# Shaping a minibinder against a YchJ-like protein

Our target is a YchJ-like middle NTF2-like domain-containing protein from Ignatzschineria, or possibly one domain of it.

Target sequence: MTTTNGSGQWHKKGKKGKKGERNTLICPCQSGCEYHDCCEPLHLGKAPLNGEQLMRSRYSAFVMGLERYLLSSWHEETRPETLTLSPEQQWFYLSVIKSCAENDQGEQYVTFEARYRENHQVYKMCEQSRFIKDSSGLLKYIDGEFIA

The site has a largely hydrophobic floor, built from target residues F62, W74, W91, Y116, M125, Y141 and F146. Its rim is acidic, with E118 on a strand and E76, E77, E81 and E88 along an extended loop.

We begin with this 74-residue minibinder: QLQEISPEAAEELIIQLRERMFNPEAFEEVVQEIVRRGYLTEAEVRRVRKAAKSPFGMLVFLKELAKLLRERAQ

Here is the predicted structure of the unmutated complex.
């Protein structure tokens, strides 16, 4: 799968339209969809449909440095007071392993693996995240467990 | 009583924290050593610990601790 070479090949300079050209960004969450059809609506305020969608939007926010979105989508009981993202952490992989429907206690669990590079080392993080609705009915990230 | 920390020692501790990020018990041992040596106060650590309820939260916690250690090394 390799290939790009000279990458300037199709690109005409085109006119840099604001709409069309931004629509070619592939979503960082690794869903295979374009950003504007995947995580961007959530980053702009659309409510998540389920825990997986919310988890993917938070992963994209980590990749893109969207600190306010990360804080606002975090449940108040566990939300950090401040958040510093590291541009040195280059996230390059996300795989959703399991997404559970809402259970009888209103909880949704999503298990995923993510990977990033930092200081020439690759780190792998596997988490089972828990999402619950806040009092306004909006799904939030509350906590999670390490998965071996 | 707070102790001075060199930039090199701060970076070494940050490496130790990063290496243990996915082992909360081992991570906490390093955090307690940082406090015991006087490089950060318990209050400073408590202020940034709230997020450490998940692996993603541990990344945030690590980053905030690193920021504090680097500032102390200035």
């Amino acid at each position: 799968m390799t290939t790009t070479n000279g990458s300037g090949q199709w690109h005409k300079k085109g006119k840099k339209g604001k709409k069309g050209e931004r629509n070619t960004l592939i979503c960082p969450c690794q869903s295979g969809c374009e950003y504007h059809d995947c995580c961007e609506p959530l980053h702009l305020g659309k409510a998540p449909l389920n825990g997986e969608q919310l988890m993917r939007s938070r992963y994209s926010a980590f990749v893109m440095g969207l600190e306010r979105y990360l804080l606002s989508s975090w449940h108040e009981e566990t939300r950090p007071e401040t958040l510093t993202l590291s541009p040195e952490q280059q996230w390059f992989y996300l795989s959703v392993i399991k997404s559970c429907a809402e259970n009888d206690q209103g909880e949704q669990y999503v298990t995923f693996e993510a990977r990033y590079r930092e200081n020439h080392q690759v780190y792998k993080m596997c988490e089972q995240s828990r999402f619950i609705k806040d009092s306004s009915g909006l799904l939030k990230y509350i906590d999670g467990e390490f998965i071996a | 009583q707070l102790q001075e920390i060199s930039p090199e020692a701060a970076e070494e501790l940050i490496i130790q924290l990063r290496e243990r990020m996915f082992n909360p018990e081992a991570f906490e041992e390093v955090v307690q050593e940082i406090v015991r040596r006087g490089y950060l106060t318990e209050a400073e650590v408590r202020r940034v610990r709230k997020a450490a309820k998940s692996p993603f939260g541990m990344l945030v916690f690590l980053k905030e601790l690193a920021k504090l250690l680097r500032e102390r090394a200035q």

Its fourth helix and the preceding loop supply most of the contacts, with help from helix 1. Every structure and outcome here is computed, and nothing has been measured. We compare each candidate with the incumbent, the best design up to that point.

## K63R+E64I

The first candidate, K63R+E64I, ranks worse. In the starting design, these helix 4 neighbours hold the target's long loop, K63 hydrogen bonding to target S86 and E64 to target T84. Isoleucine cannot make side-chain hydrogen bonds, which may matter, but the mutant has no reliable placement and we cannot separate the two mutations.

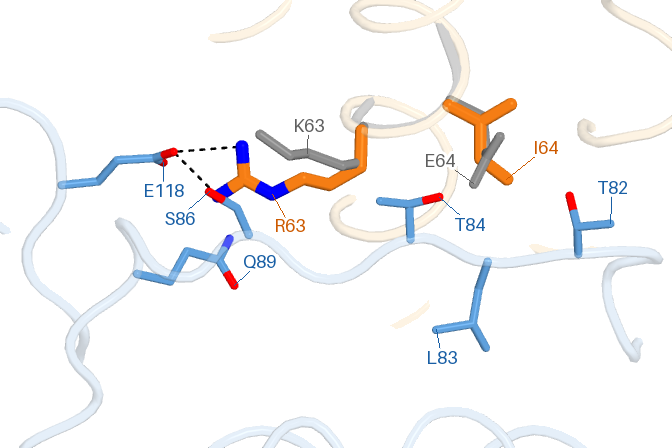
K63R+E64I near target T84 and S86, with old side chains in gray, new ones in orange and target residues in blue. Only one of the repeated predictions is pictured each time, with dashes for its possible hydrogen bonds; the description keeps to bonds found in a majority of the models.

## K63N

With K63N alone, predicted binding is greatly improved. The lysine's bond to target S86 gives way to asparagine bonds with target Q89 and the T84 backbone, while binder V60 gains contact with target F62. The shorter amide, able to donate and accept hydrogen bonds, seems to fit this loop better. This becomes the incumbent.

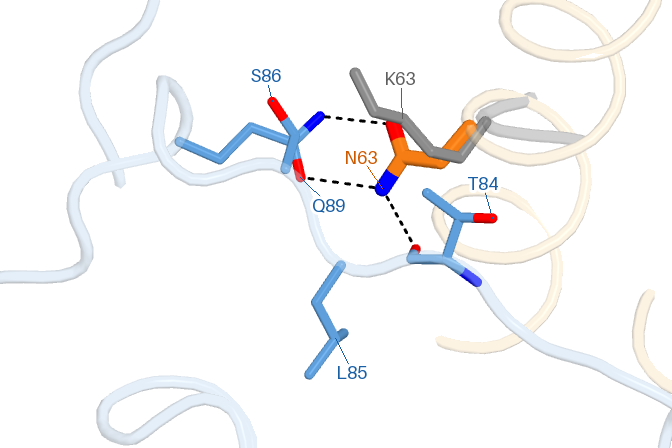
K63N beside target T84, S86 and Q89.

## G57W

Computed binding goes down with G57W. The helix 4 glycine only grazes target W74 and Y141, whereas tryptophan lies against target W74, T78 and P80. However, binder R47 and K50 lose contacts with the long loop, so the added bulk may disturb how its neighbours sit.

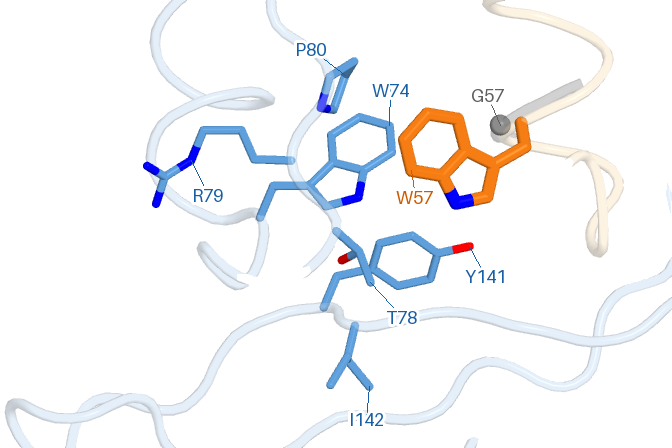
G57W among target W74, T78, P80 and Y141.

## K50T

K50T leaves predicted binding essentially unchanged. From the binder's loop, lysine bonds to the backbone of target E76 and rests against E77 and T78. Threonine keeps only the T78 contact, while binder E64 picks up target T82. Apparently the lysine is replaceable, but the incumbent stays.

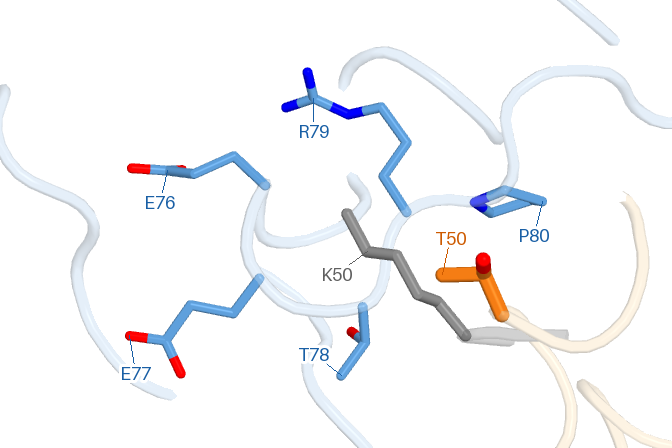
K50T next to target E76, E77 and T78.

## R18D+A51Y

The pair R18D+A51Y ranks far lower. On helix 1, arginine forms a salt bridge with target E118; aspartate bonds to target Y116 but puts a negative charge beside that glutamate. In the binder's loop, tyrosine trades alanine's contact with target W74 for a bond to the E81 backbone. Repulsion is a plausible cause, though either mutation could contribute.

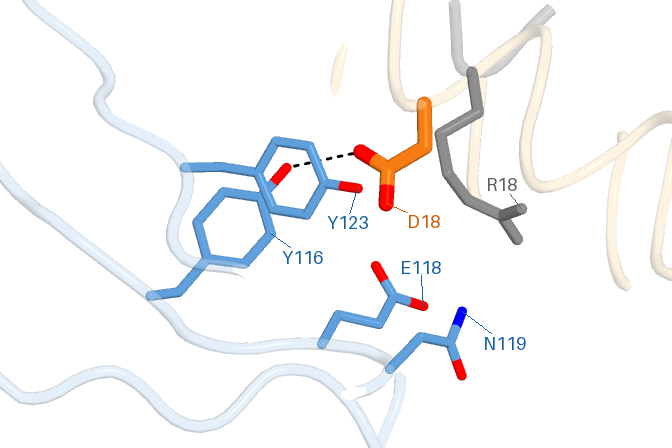
R18D near target Y116 and E118.

## R18N

A neutral replacement, R18N, also ranks worse than the incumbent. Asparagine hydrogen bonds to target Y116 and E118 and still touches Y123, but the salt bridge is gone and binder K50 and A51 shed contacts. The inference is that neutral hydrogen bonds do not make up for a positive charge here.

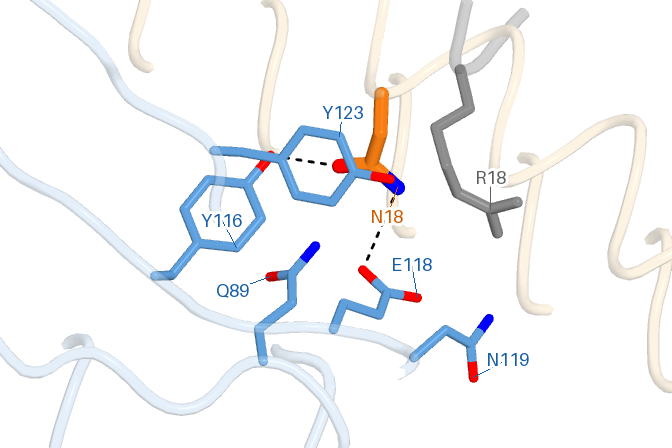
R18N with target Y116, E118 and Y123.

## R47Q+F56G

The modelled interface deteriorates sharply with R47Q+F56G. On helix 3, glutamine touches target E81 as arginine does. On helix 4, glycine retains a backbone bond to target E127 but loses all the ring's packing against target F62, W91, F112 and M125. That emptied space is the likelier cause, although neither mutation is tested alone.

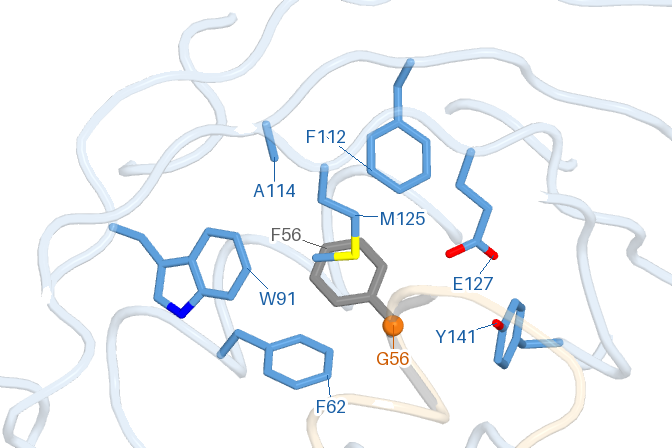
F56G among target F62, W91, F112 and M125.

## S54H

S54H ranks much worse. The serine, just before helix 4, hydrogen bonds to target Y141 and nestles against D143 and G144. The histidine design cannot be positioned with confidence, so we can only suspect that a ring is too large for this spot.

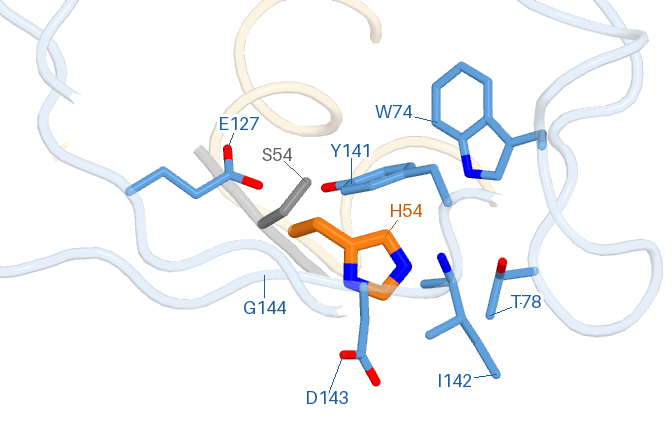
S54H beside target Y141, D143 and G144.

## K50E

With K50E, computed binding goes down steeply. Glutamate loses the lysine's hold on target E76 and E77 and scarcely reaches T78, and binder K53 loses its backbone bond to target G144. Since threonine is tolerated, the trouble is probably the negative charge facing an acidic loop.

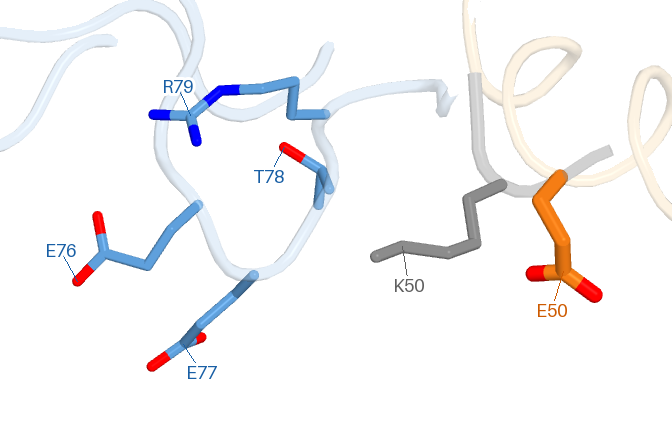
K50E near target E76, E77 and T78.

## V48E

V48E ranks level with the incumbent. The helix 3 valine only brushes target P80 and T82, while glutamate makes a hydrogen bond to T82. A bond at the rim may gain little over bonding to water, and the mutation is not kept.

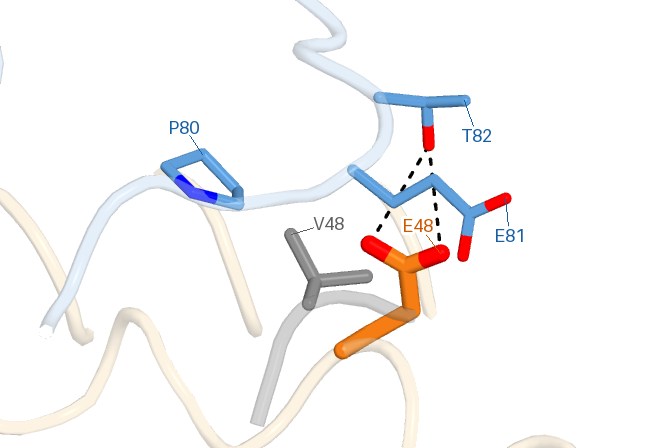
V48E alongside target P80, E81 and T82.

## N63S

Predicted binding is strongly reduced by N63S. Serine preserves the bond to the target's T84 backbone, but loses asparagine's packing there and its bond to Q89. Contacts also shift around binder K50 and K53. Serine may simply be too short to fill this stretch of the loop.

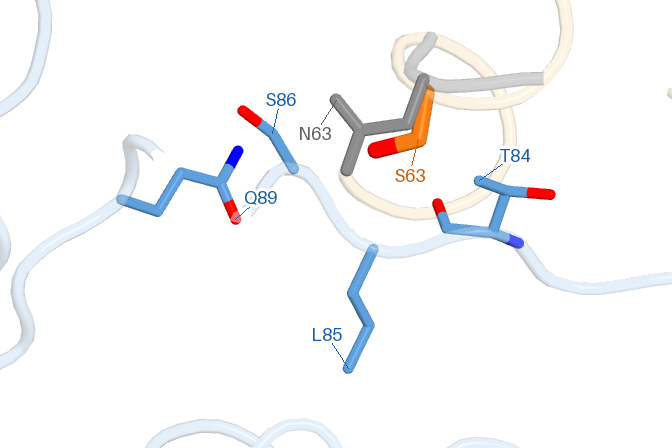
N63S with target T84 and Q89.

## R47Y+K67D

R47Y+K67D ranks far worse. Locally, little changes: binder position 47 still meets target E81, and position 67, on helix 4, still hardly reaches target T84. Those contacts do not explain the result. Binder K50 and K53 do lose hydrogen bonds, and a more negative binder may be a poor match for this acidic rim.

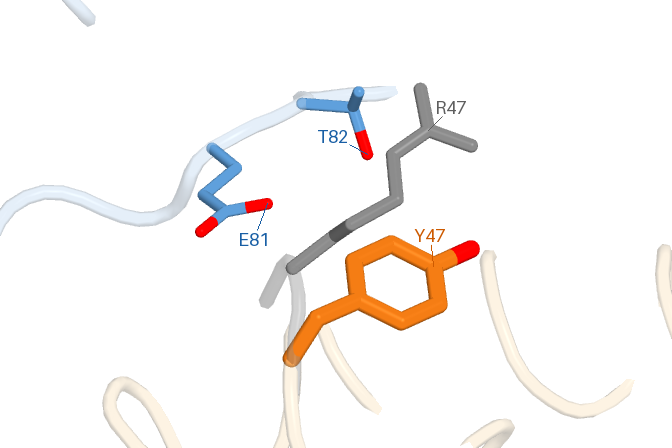
R47Y beside target E81 and T82.

## R47N+L59M

The candidate R47N+L59M ranks lower. Asparagine maintains the contact with target E81. On helix 4, methionine keeps leucine's contacts with target Q89, W91 and M125 but exchanges Y116 for F62, and binder K50 lets go of target E76 and E77. We cannot assign the loss to one mutation.

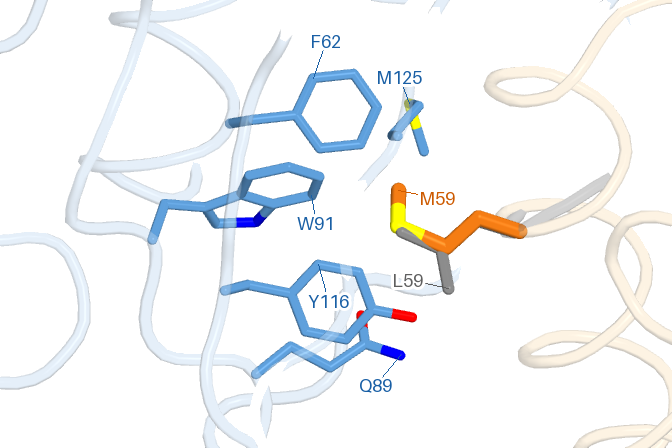
L59M among target F62, W91, Y116 and M125.

## L59K

L59K sends computed binding far down. Leucine sits against target W91, Y116 and M125, a largely nonpolar patch. No dependable bound structure emerges for lysine, but burying a charge there would be expected to cost a good deal.

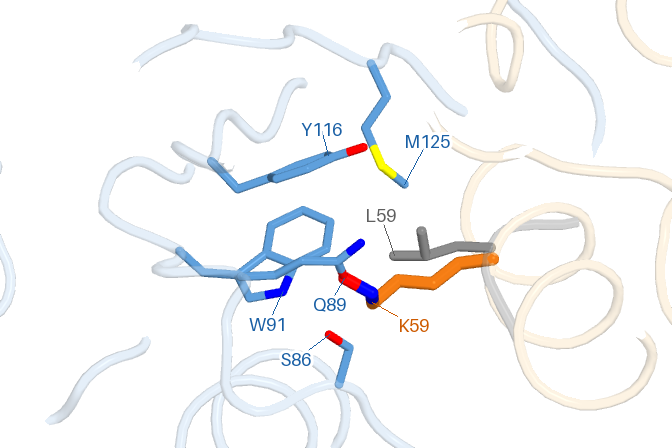
L59K near target W91, Y116 and M125.

## L62K

The modelled interface improves with L62K. This helix 4 leucine has no consistent partner on the target, whereas lysine forms a salt bridge with target E118. Binder R18 also gains target N119. The new charge pair appears to outweigh some packing lost at binder R47, K50 and L59, and L62K joins K63N in the incumbent.

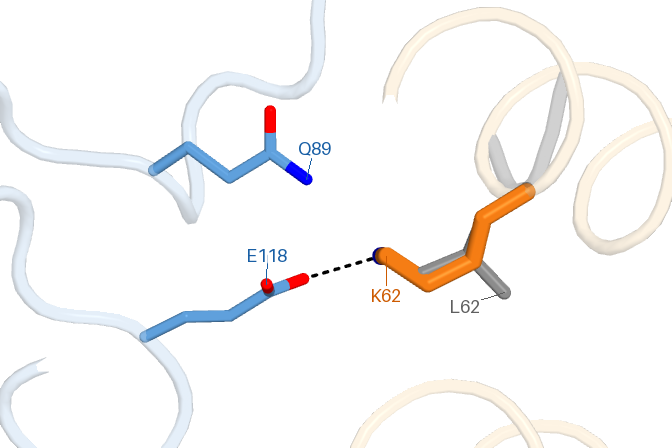
L62K with target Q89 and E118.

## A51G+F56T

A51G+F56T ranks higher, and both mutations are carried forward. Glycine gives up most of alanine's contact with target W74 and P80. Threonine leaves target W91, F112 and M125, but keeps F62, reaches W74 and Y141, and adds a side-chain hydrogen bond to E127 alongside the backbone one.

Compare glycine at position 56, which offers nothing in place of the ring. Threonine's alternative contacts may explain the difference, though the accompanying mutations prevent a clean comparison.

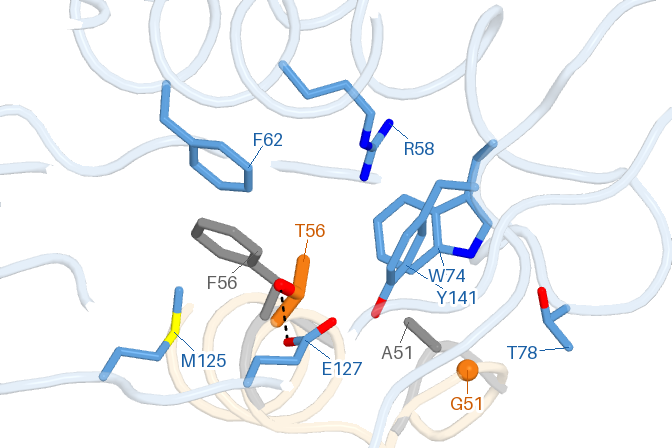
A51G+F56T near target F62, W74, E127 and Y141.

## N63H

Predicted binding holds about steady with N63H. Histidine replaces asparagine's hydrogen bonds to target T84 and Q89 with packing along T84, L85 and S86. Taken with lysine and serine, this suggests that a medium-sized polar side chain matters more than any particular bond. Asparagine stays.

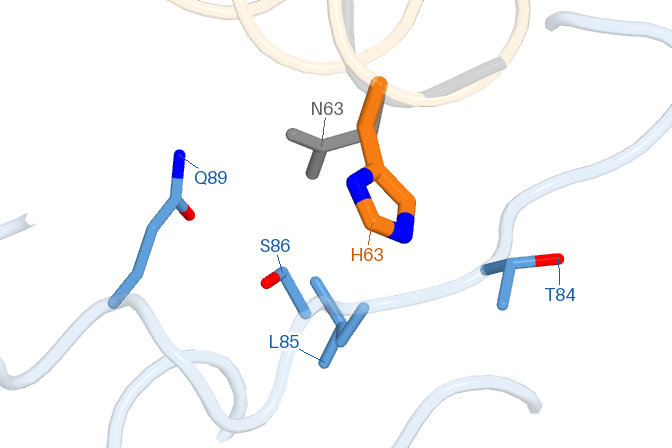
N63H along target T84, L85 and S86.

## V60Q

V60Q ranks about the same and is not adopted. On helix 4, glutamine retains valine's contacts with target W74 and L83 but loses P80. Meanwhile binder L59 gains target M125 and binder N63 settles against target T84, so the changes may cancel.

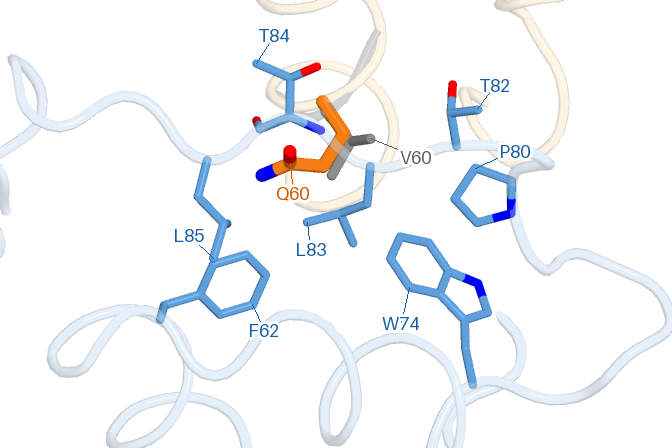
V60Q among target W74, P80 and L83.

## I15Q+F22D

Computed binding goes up with I15Q+F22D, which becomes the incumbent. On helix 1, isoleucine only skims target N119, while glutamine hydrogen bonds to both N119 and Y123. In the binder's following loop, aspartate gives up phenylalanine's packing on target Y123, K124 and M125 and finds no lasting partner. The new bonds may outweigh that loss, but neither mutation is isolated.

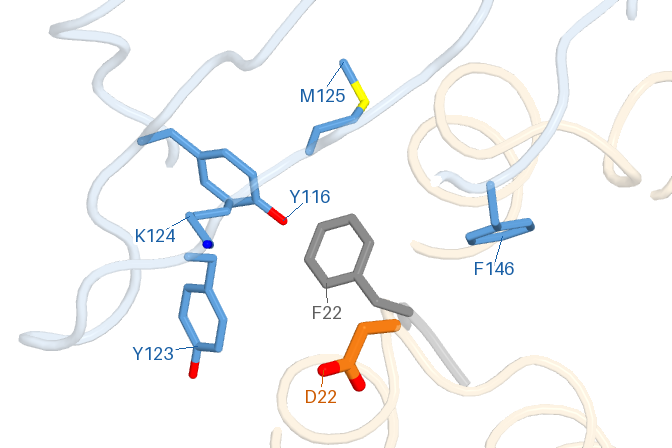
F22D near target Y123, K124 and M125.

## What the target wants from a binder

The best design carries I15Q+F22D+A51G+F56T+L62K+N63 as its distinguishing features, the last arising from K63N. It ranks far better than the start, and its interface is predicted with confidence.

Final sequence: QLQEISPEAAEELIQQLRERMDNPEAFEEVVQEIVRRGYLTEAEVRRVRKGAKSPTGMLVFKNELAKLLRERAQ

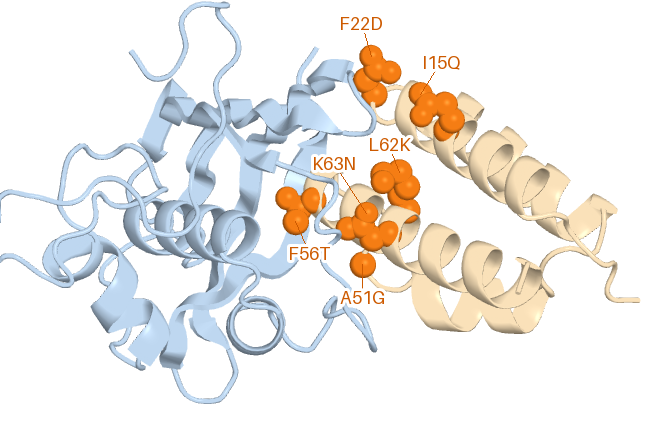
The final complex, with the target pale blue, the binder pale orange and side chains that differ from the start as orange spheres.

The predictions favor a compact, mostly nonpolar face on helix 4. Binder P55 and M58 cover target F146, L59 meets target W91 and Y116, and V60 meets target W74, P80 and L83. Position 56 appears to need a side chain that engages the floor, with threonine ranking best when paired with G51. Just before the helix, the small S54 bonds to target Y141.

Around that core, they favor positive charges at binder positions 18 and 62, facing target E118, and the final model also pairs binder R18 and R70 with target E88. A medium-sized polar residue at 63 follows the target's long loop together with binder E64, and Q15, introduced with D22, reaches target N119 and Y123.

They disfavor bulk at binder positions 54 and 57, lysine at 59, serine at 63, and negative charge beside the acidic rim, most clearly at 50. An extra contact alone does not guarantee better predicted binding: size and charge have to suit the surroundings too.